The target is tRNA (guanosine(18)-2'-O)-methyltransferase from Planctomycetaceae.

Target sequence: MSPQDTRHPPAPQGSSSGPEWLARLQDLLTEDRRRRLDSVLARRTRRLTLVLDDIRQEHNVSAVLRSAEAFGIQDVYVIETDESFQVTAKVAMGSHRWLTLHRFHGPEASPACLQALQAGGYRLAATGPPRDGAISFETLDFDRPLAIALGNERLGLSPAILAAAECCVTIPMQGFVESLNISVAAAILLQQLTSRLRGSPVDWRLTEAERSELLLDWTRKSIPSVDLIEARWRAAEEAR

Starting minibinder sequence: MDYSKLSREEFLKYLKDMLKIYKKLPTEKNKAYKFVRDTLAYLESFDDADDDDFENAKKSLKFHNKMLKSE

Folding the sequences together gives this model.
Amino acid sequence: MSPQDTRHPPAPQGSSSGPEWLARLQDLLTEDRRRRLDSVLARRTRRLTLVLDDIRQEHNVSAVLRSAEAFGIQDVYVIETDESFQVTAKVAMGSHRWLTLHRFHGPEASPACLQALQAGGYRLAATGPPRDGAISFETLDFDRPLAIALGNERLGLSPAILAAAECCVTIPMQGFVESLNISVAAAILLQQLTSRLRGSPVDWRLTEAERSELLLDWTRKSIPSVDLIEARWRAAEEAR
Amino acid sequence: MDYSKLSREEFLKYLKDMLKIYKKLPTEKNKAYKFVRDTLAYLESFDDADDDDFENAKKSLKFHNKMLKSE
Repeated sequence: MSPQDTRHPPAPQGSSSGPEWLARLQDLLTEDRRRRLDSVLARRTRRLTLVLDDIRQEHNVSAVLRSAEAFGIQDVYVIETDESFQVTAKVAMGSHRWLTLHRFHGPEASPACLQALQAGGYRLAATGPPRDGAISFETLDFDRPLAIALGNERLGLSPAILAAAECCVTIPMQGFVESLNISVAAAILLQQLTSRLRGSPVDWRLTEAERSELLLDWTRKSIPSVDLIEARWRAAEEAR
Repeated sequence: MDYSKLSREEFLKYLKDMLKIYKKLPTEKNKAYKFVRDTLAYLESFDDADDDDFENAKKSLKFHNKMLKSE
């Protein structure tokens, strides 16, 4: 008889999606998805992040991003200095949809990324073998937001990142090898650092504003062609 | 079409078959093609698509098709 969903309050002004449409968008999701979005957001953090410094192998980037999502960090910073090669554009499917990727391309990528990290208040830690001045990652504190830089498998971290790092951290090892595959190193660091962060007195959770913004973003990402649905709702409101 | 009775495999096959049919029309003017294409791309973008992803996709496509019939 009447169009049931078009009788709700008017759409927010001038946006593709506003907070007031969240309830309508959520009605398009299963109840299980709605519950999972809430439970995952409740344990997300921006207090810890990664910097991927010119990692060139797609499988390594994909594995690192999967670990980042699994252990509940929200942000990953990606430096790709060669403009002809953009690994993250090729591997962004699946678990990547839930992450916030900060991508920096070209010859100014490293200084732009460092500027963004400084604006976010991040303490930058380089990863490396146990050498002069290197500390166990287990001793890192969370007084400031923490960014962990992971380097190219062959070349390591770039000079720009090494120069900007406030400390160098290592994963303690007791064998002959002095390095691990970067995706393995990332998983070890993320699991242990996020576990320790969540057990600390530090306020690691998302703010209410951040949680609301991500919930809307993730809700929209759960709906194919959501922009067309929102356009229809907008048109129906204007026709009233 | 009642998508709720289709398995994951049957729904994916349905989407692919519909794309073959819709390819005969100009893409920018065929909104049905765009919805089917976007729905398939959505599901194929996940290496671990679950039951919720498929149910959300079915609900969204049903909504879009209902919208198209009203135009």

Every structure and binding effect described here is computed, not measured.

## Variant 1: N56E+K59M

Compared with the starting design, N56E+K59M is predicted to be the weaker binder. In the starting binder, Asn56 hydrogen-bonds to the backbone of target Thr30, and Lys59 to that of target Asp27 and Leu29. The variant yields no reliable binding arrangement, so its contacts cannot be read. Neither new side chain can donate a hydrogen bond to a backbone carbonyl, which may explain the loss, though their effects cannot be separated.

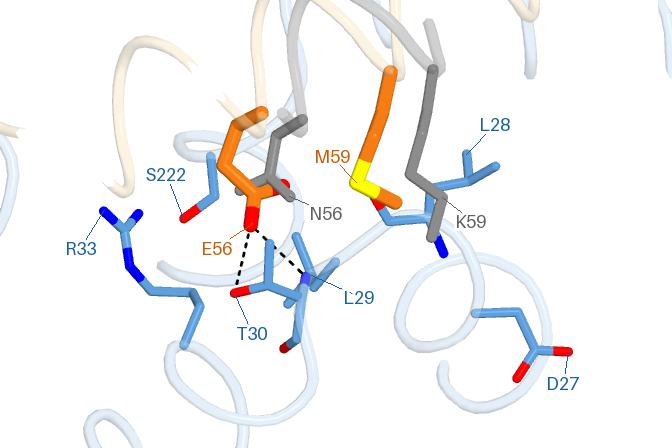
N56E+K59M near target Asp27 to Thr30, with old side chains in gray, new ones in orange and target residues in blue. The close-ups each come from a single predicted structure, whose polar contacts are dashed; some don't hold up in repeat predictions, and the text doesn't count them.

## Variant 2: E55N

E55N is predicted to bind more tightly than the starting design, and it is carried forward. Both glutamate and asparagine at this position on binder helix 3 only graze target Thr30, so the local contacts do not explain the gain. Elsewhere, binder Ser45 gains a hydrogen bond to target Arg97 and binder Phe46 meets target Trp98, while some polar contacts disappear.

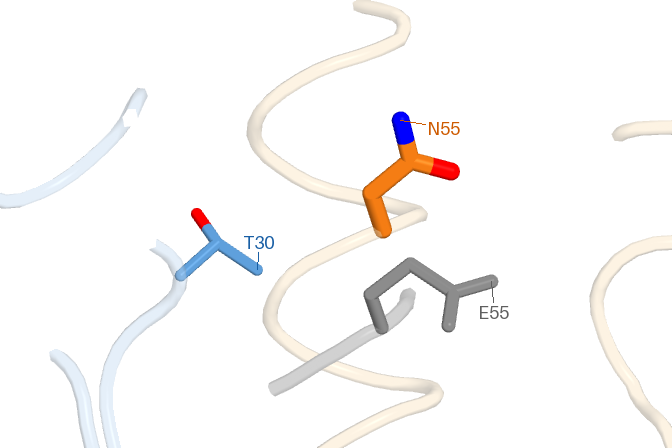
E55N beside target Thr30.

## Variant 3: K34M+N56L

The predicted grip of K34M+N56L is far looser than that of the best design so far. Beforehand, binder Lys34 rests against target Leu228, and binder Asn56 hydrogen-bonds to the backbone of target Thr30 and Ser222. The variant cannot be placed on the target with confidence. Leucine's side chain cannot make those bonds, a plausible cause, but K34M may also contribute.

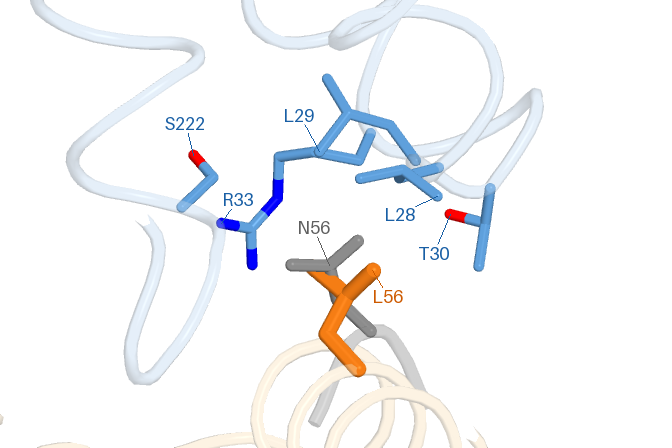
N56L with target Leu28 to Thr30, Arg33 and Ser222.

## Variant 4: N56Q

The affinity of N56Q is estimated to be higher than that of the best design so far, so it joins E55N. Binder Gln56 keeps the bond to the backbone of target Thr30, trades the one at Ser222 for one at Leu28, and lies against Leu29 instead of Arg33. The extra methylene probably lets the same amide group fit this stretch of target backbone better.

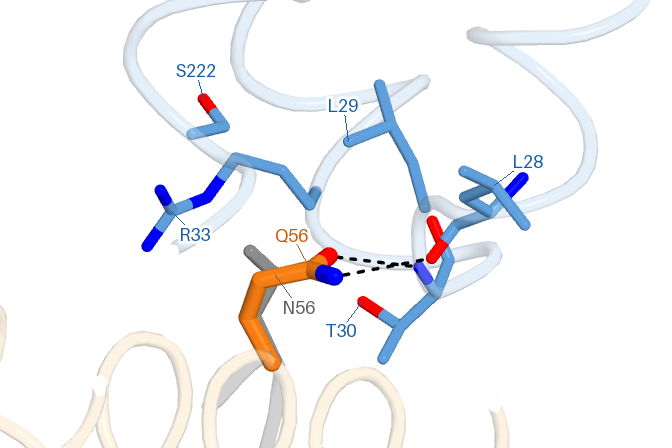
N56Q among target Leu28, Leu29, Thr30, Arg33 and Ser222.

## Variant 5: Y42W+F63Y

Carrying Y42W+F63Y, the binder is predicted to interact more strongly than the best design so far, and both substitutions stay. On binder helix 2, Trp42 retains the packing against target Ser222 and Pro224, but hydrogen-bonds to the backbone of target Lys221 where tyrosine bonded to Arg33. Binder Tyr63 still covers target Leu28 and Ile229 and adds a hydrogen bond to Trp233. Each ring combines packing with a polar contact, but this pair does not tell us which deserves credit.

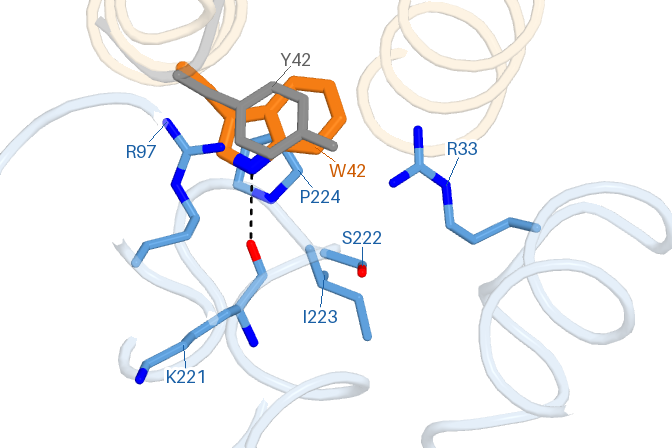
Y42W with target Lys221 to Pro224, Arg33 and Arg97.

## Variant 6: S45F+H64L

With S45F+H64L installed, we expect a poorer binder than the best design so far. Binder Ser45 hydrogen-bonds to target Arg97, whereas Phe45 simply leans on target Gly94. Binder Leu64 touches target Ser225 and Ile229 but lacks histidine's bond to the Pro224 backbone. The lost hydrogen bonds may outweigh the new contacts, including a salt bridge from binder Asp48 to target Arg66, although neither substitution is tested alone.

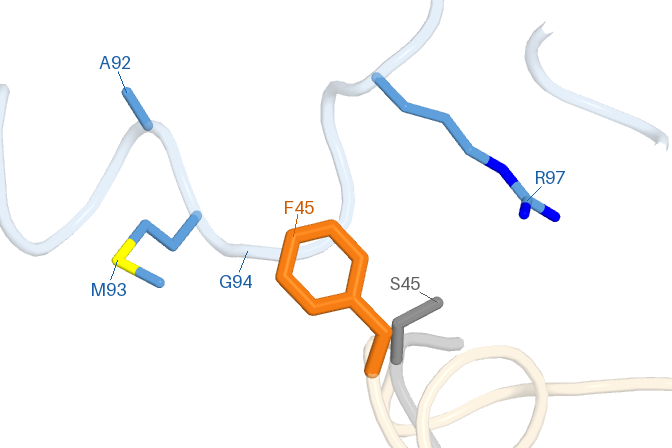
S45F near target Ala92, Met93, Gly94 and Arg97.

## Variant 7: K34L

Against the best design so far, K34L is predicted to be about as good a binder, and lysine stays. Binder Lys34 only brushes target Ser225 in that design, while leucine settles against target Leu228. This added hydrophobic contact seems to be worth little.

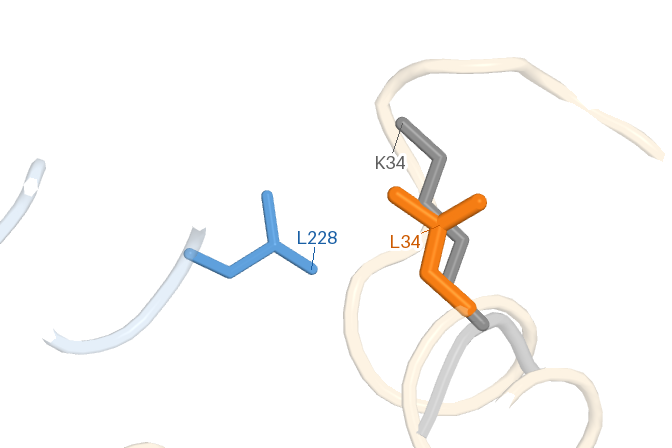
K34L beside target Leu228.

## Variant 8: D50W

D50W is predicted to bind more loosely than the best design so far. Asp50, in the loop between binder helices 2 and 3, forms a salt bridge with target Arg36, which tryptophan scarcely contacts. The substitution appears to give up a useful charge pair without gaining packing in return.

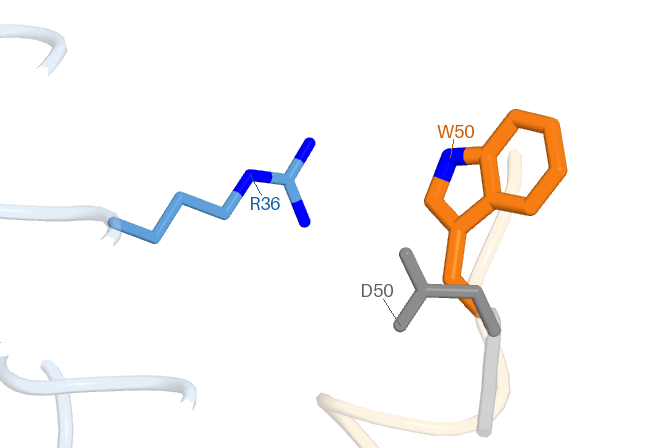
D50W beside target Arg36.

## Variant 9: Y63I

The modelled grip of Y63I is about the same as that of the best design so far, so tyrosine is retained. Binder Ile63 keeps contact with target Leu28 but loses both the packing against Ile229 and the hydrogen bond to Trp233. Hydrophobic contact with Leu28 may therefore be enough here, with little owed to the tyrosine hydroxyl.

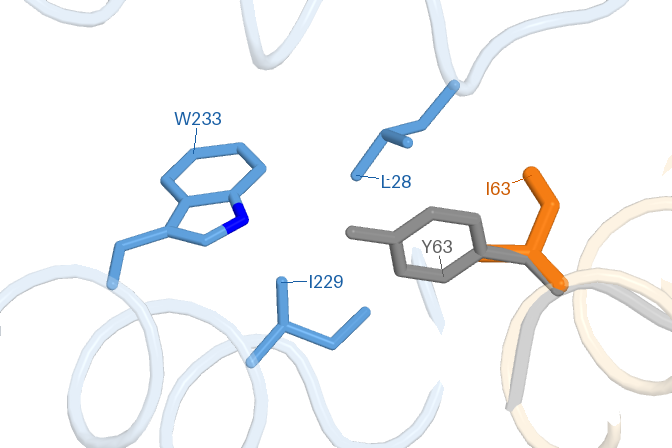
Y63I with target Leu28, Ile229 and Trp233.

## Variant 10: S60F

The estimated affinity of S60F is far below that of the best design so far. Ser60, on binder helix 3, sits against target Pro224. Phenylalanine touches target Ile223 as well, but binder His64 loses its bond to the Pro224 backbone, and binder Met67 and Ser70 lose theirs to target Arg232. The ring is probably too large for the space and shifts the end of the helix.

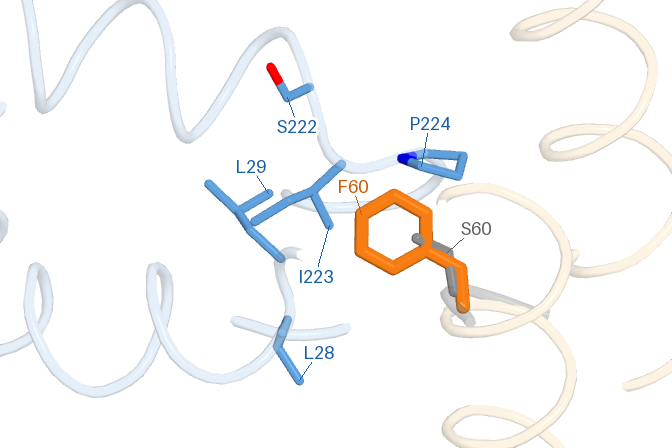
S60F near target Leu28, Leu29 and Ser222 to Pro224.

## Variant 11: Q56I+M67E

Carrying Q56I+M67E, the binder forms a much weaker predicted interaction than the best design so far. Binder Ile56 touches target Thr30 and Arg33 but cannot reproduce glutamine's bonds to the Leu28 and Thr30 backbone. Binder Glu67 stays against target Arg232, yet the backbone hydrogen bond there is gone, as is methionine's contact with target Ile229. Either substitution could account for the drop.

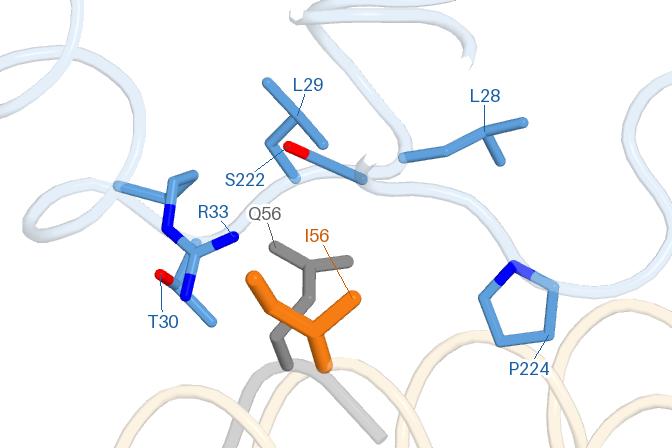
Q56I with target Leu28 to Thr30, Arg33, Ser222 and Pro224.

## Variant 12: W42F

With W42F installed, the binder is expected to roughly match the best design so far, which keeps tryptophan. Binder Phe42 still lies over target Ser222 and Pro224, without the hydrogen bond to the Lys221 backbone. That bond thus seems dispensable as long as the ring's packing remains.

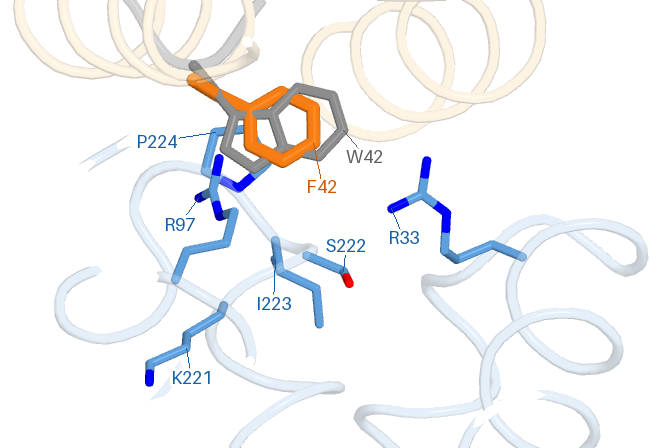
W42F with target Lys221 to Pro224, Arg33 and Arg97.

## Variant 13: Q56Y

Set against the best design so far, Q56Y is predicted to be a far weaker binder. No trustworthy complex emerges, so the tyrosine's contacts are unknown. This variant does isolate binder position 56, and it suggests that a bulky, rigid ring cannot replace the flexible amide that bonds to the backbone of target Leu28 and Thr30.

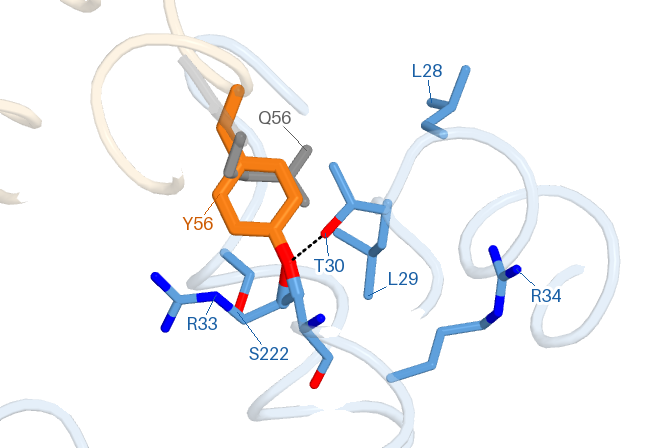
Q56Y near target Leu28 to Thr30, Arg33, Arg34 and Ser222.

## Variant 14: Q56I+K59H

Q56I+K59H is expected to bind much more loosely than the best design so far. Binder Gln56 and Lys59 together hydrogen-bond along the target backbone from Asp27 to Thr30. Their replacements make none of those bonds: Ile56 merely touches target Arg33, and His59 target Leu28. Losing this anchor is a reasonable explanation, though the share due to histidine is unknown.

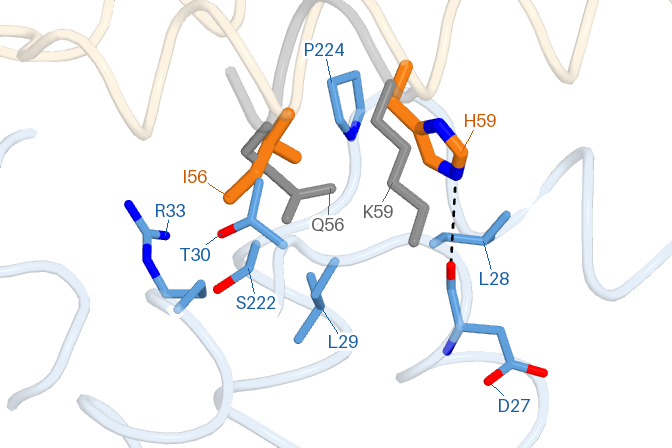
Q56I+K59H with target Asp27 to Thr30 and Arg33.

## Variant 15: H64F

The predicted grip of H64F is about as tight as that of the best design so far, and histidine stays. Binder His64 bonds to the backbone of target Pro224 and touches Ile229, while phenylalanine makes no consistent contact with the target. Those contacts apparently matter little. This hints that S45F was the costly half of variant 6, although leucine and phenylalanine need not behave alike at position 64.

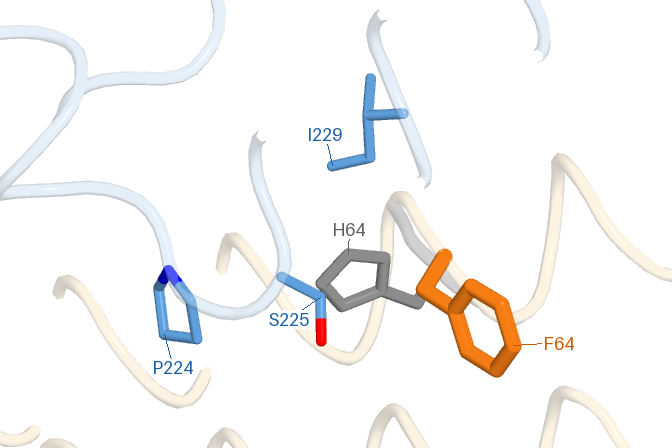
H64F near target Pro224, Ser225 and Ile229.

## Variant 16: F35I

The affinity of F35I is estimated to exceed that of the best design so far, and the substitution is kept. On binder helix 2, Ile35 holds the contact with target Leu228 and lets go of Ser225. Next door, binder Lys34 gains a salt bridge with target Asp227, although binder Asp38 also comes near that negative charge and some other contacts lapse. The smaller side chain may let the helix seat more favorably, but the contacts leave the cause open.

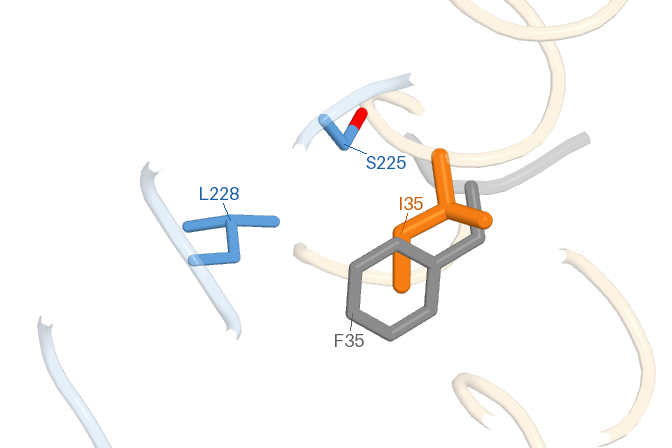
F35I beside target Ser225 and Leu228.

## The final design and what the target wants

The best design overall is variant 16, which carries F35I+Y42W+E55N+N56Q+F63Y. It is predicted to bind far better than the starting design, and its interface is modelled with confidence.

Final sequence: MDYSKLSREEFLKYLKDMLKIYKKLPTEKNKAYKIVRDTLAWLESFDDADDDDFNQAKKSLKYHNKMLKSE

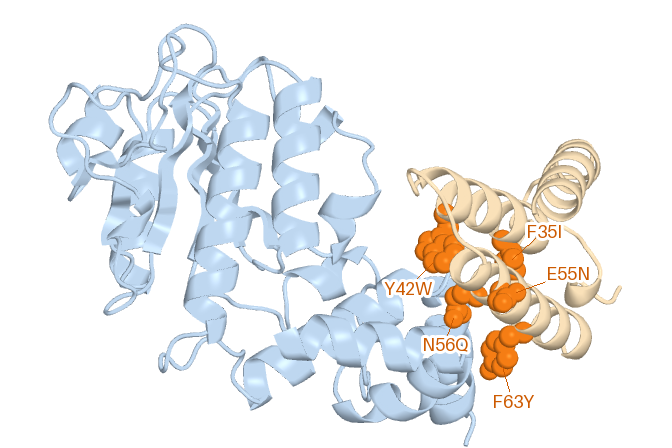
The whole final complex, with the target in pale blue, the binder in pale orange and side chains that differ from the start as orange spheres.

The predictions favor long hydrogen-bond donors on binder helix 3 facing the target backbone from Asp27 to Thr30. Glutamine is the best residue tried at binder position 56. Lys59 serves the same stretch, though it is never changed alone. Binder position 60 appears to need a small side chain beside target Pro224.

The target's arginines favor acidic and polar partners. Binder Asp50 pairs with target Arg36, and replacing it with tryptophan lowers predicted affinity. Binder Asp47, Asp52 and Asp53 extend this pattern to target Arg66 and Arg33 but go untested, while binder Ser45 bonds to target Gly94 and Arg97.

For packing, the predictions favor binder Ile35 against target Leu228, tryptophan or phenylalanine at binder position 42 over target Pro224, and tyrosine or isoleucine at binder position 63 against target Leu28. Asparagine is preferred to glutamate at binder position 55 for unclear reasons, and the binder tolerates Leu34 or Phe64. What the predictions disfavor is a bulky ring at binder position 56 or 60, and hydrophobic replacements for the polar side chains that hold the target's Asp27 to Thr30 backbone or Arg36.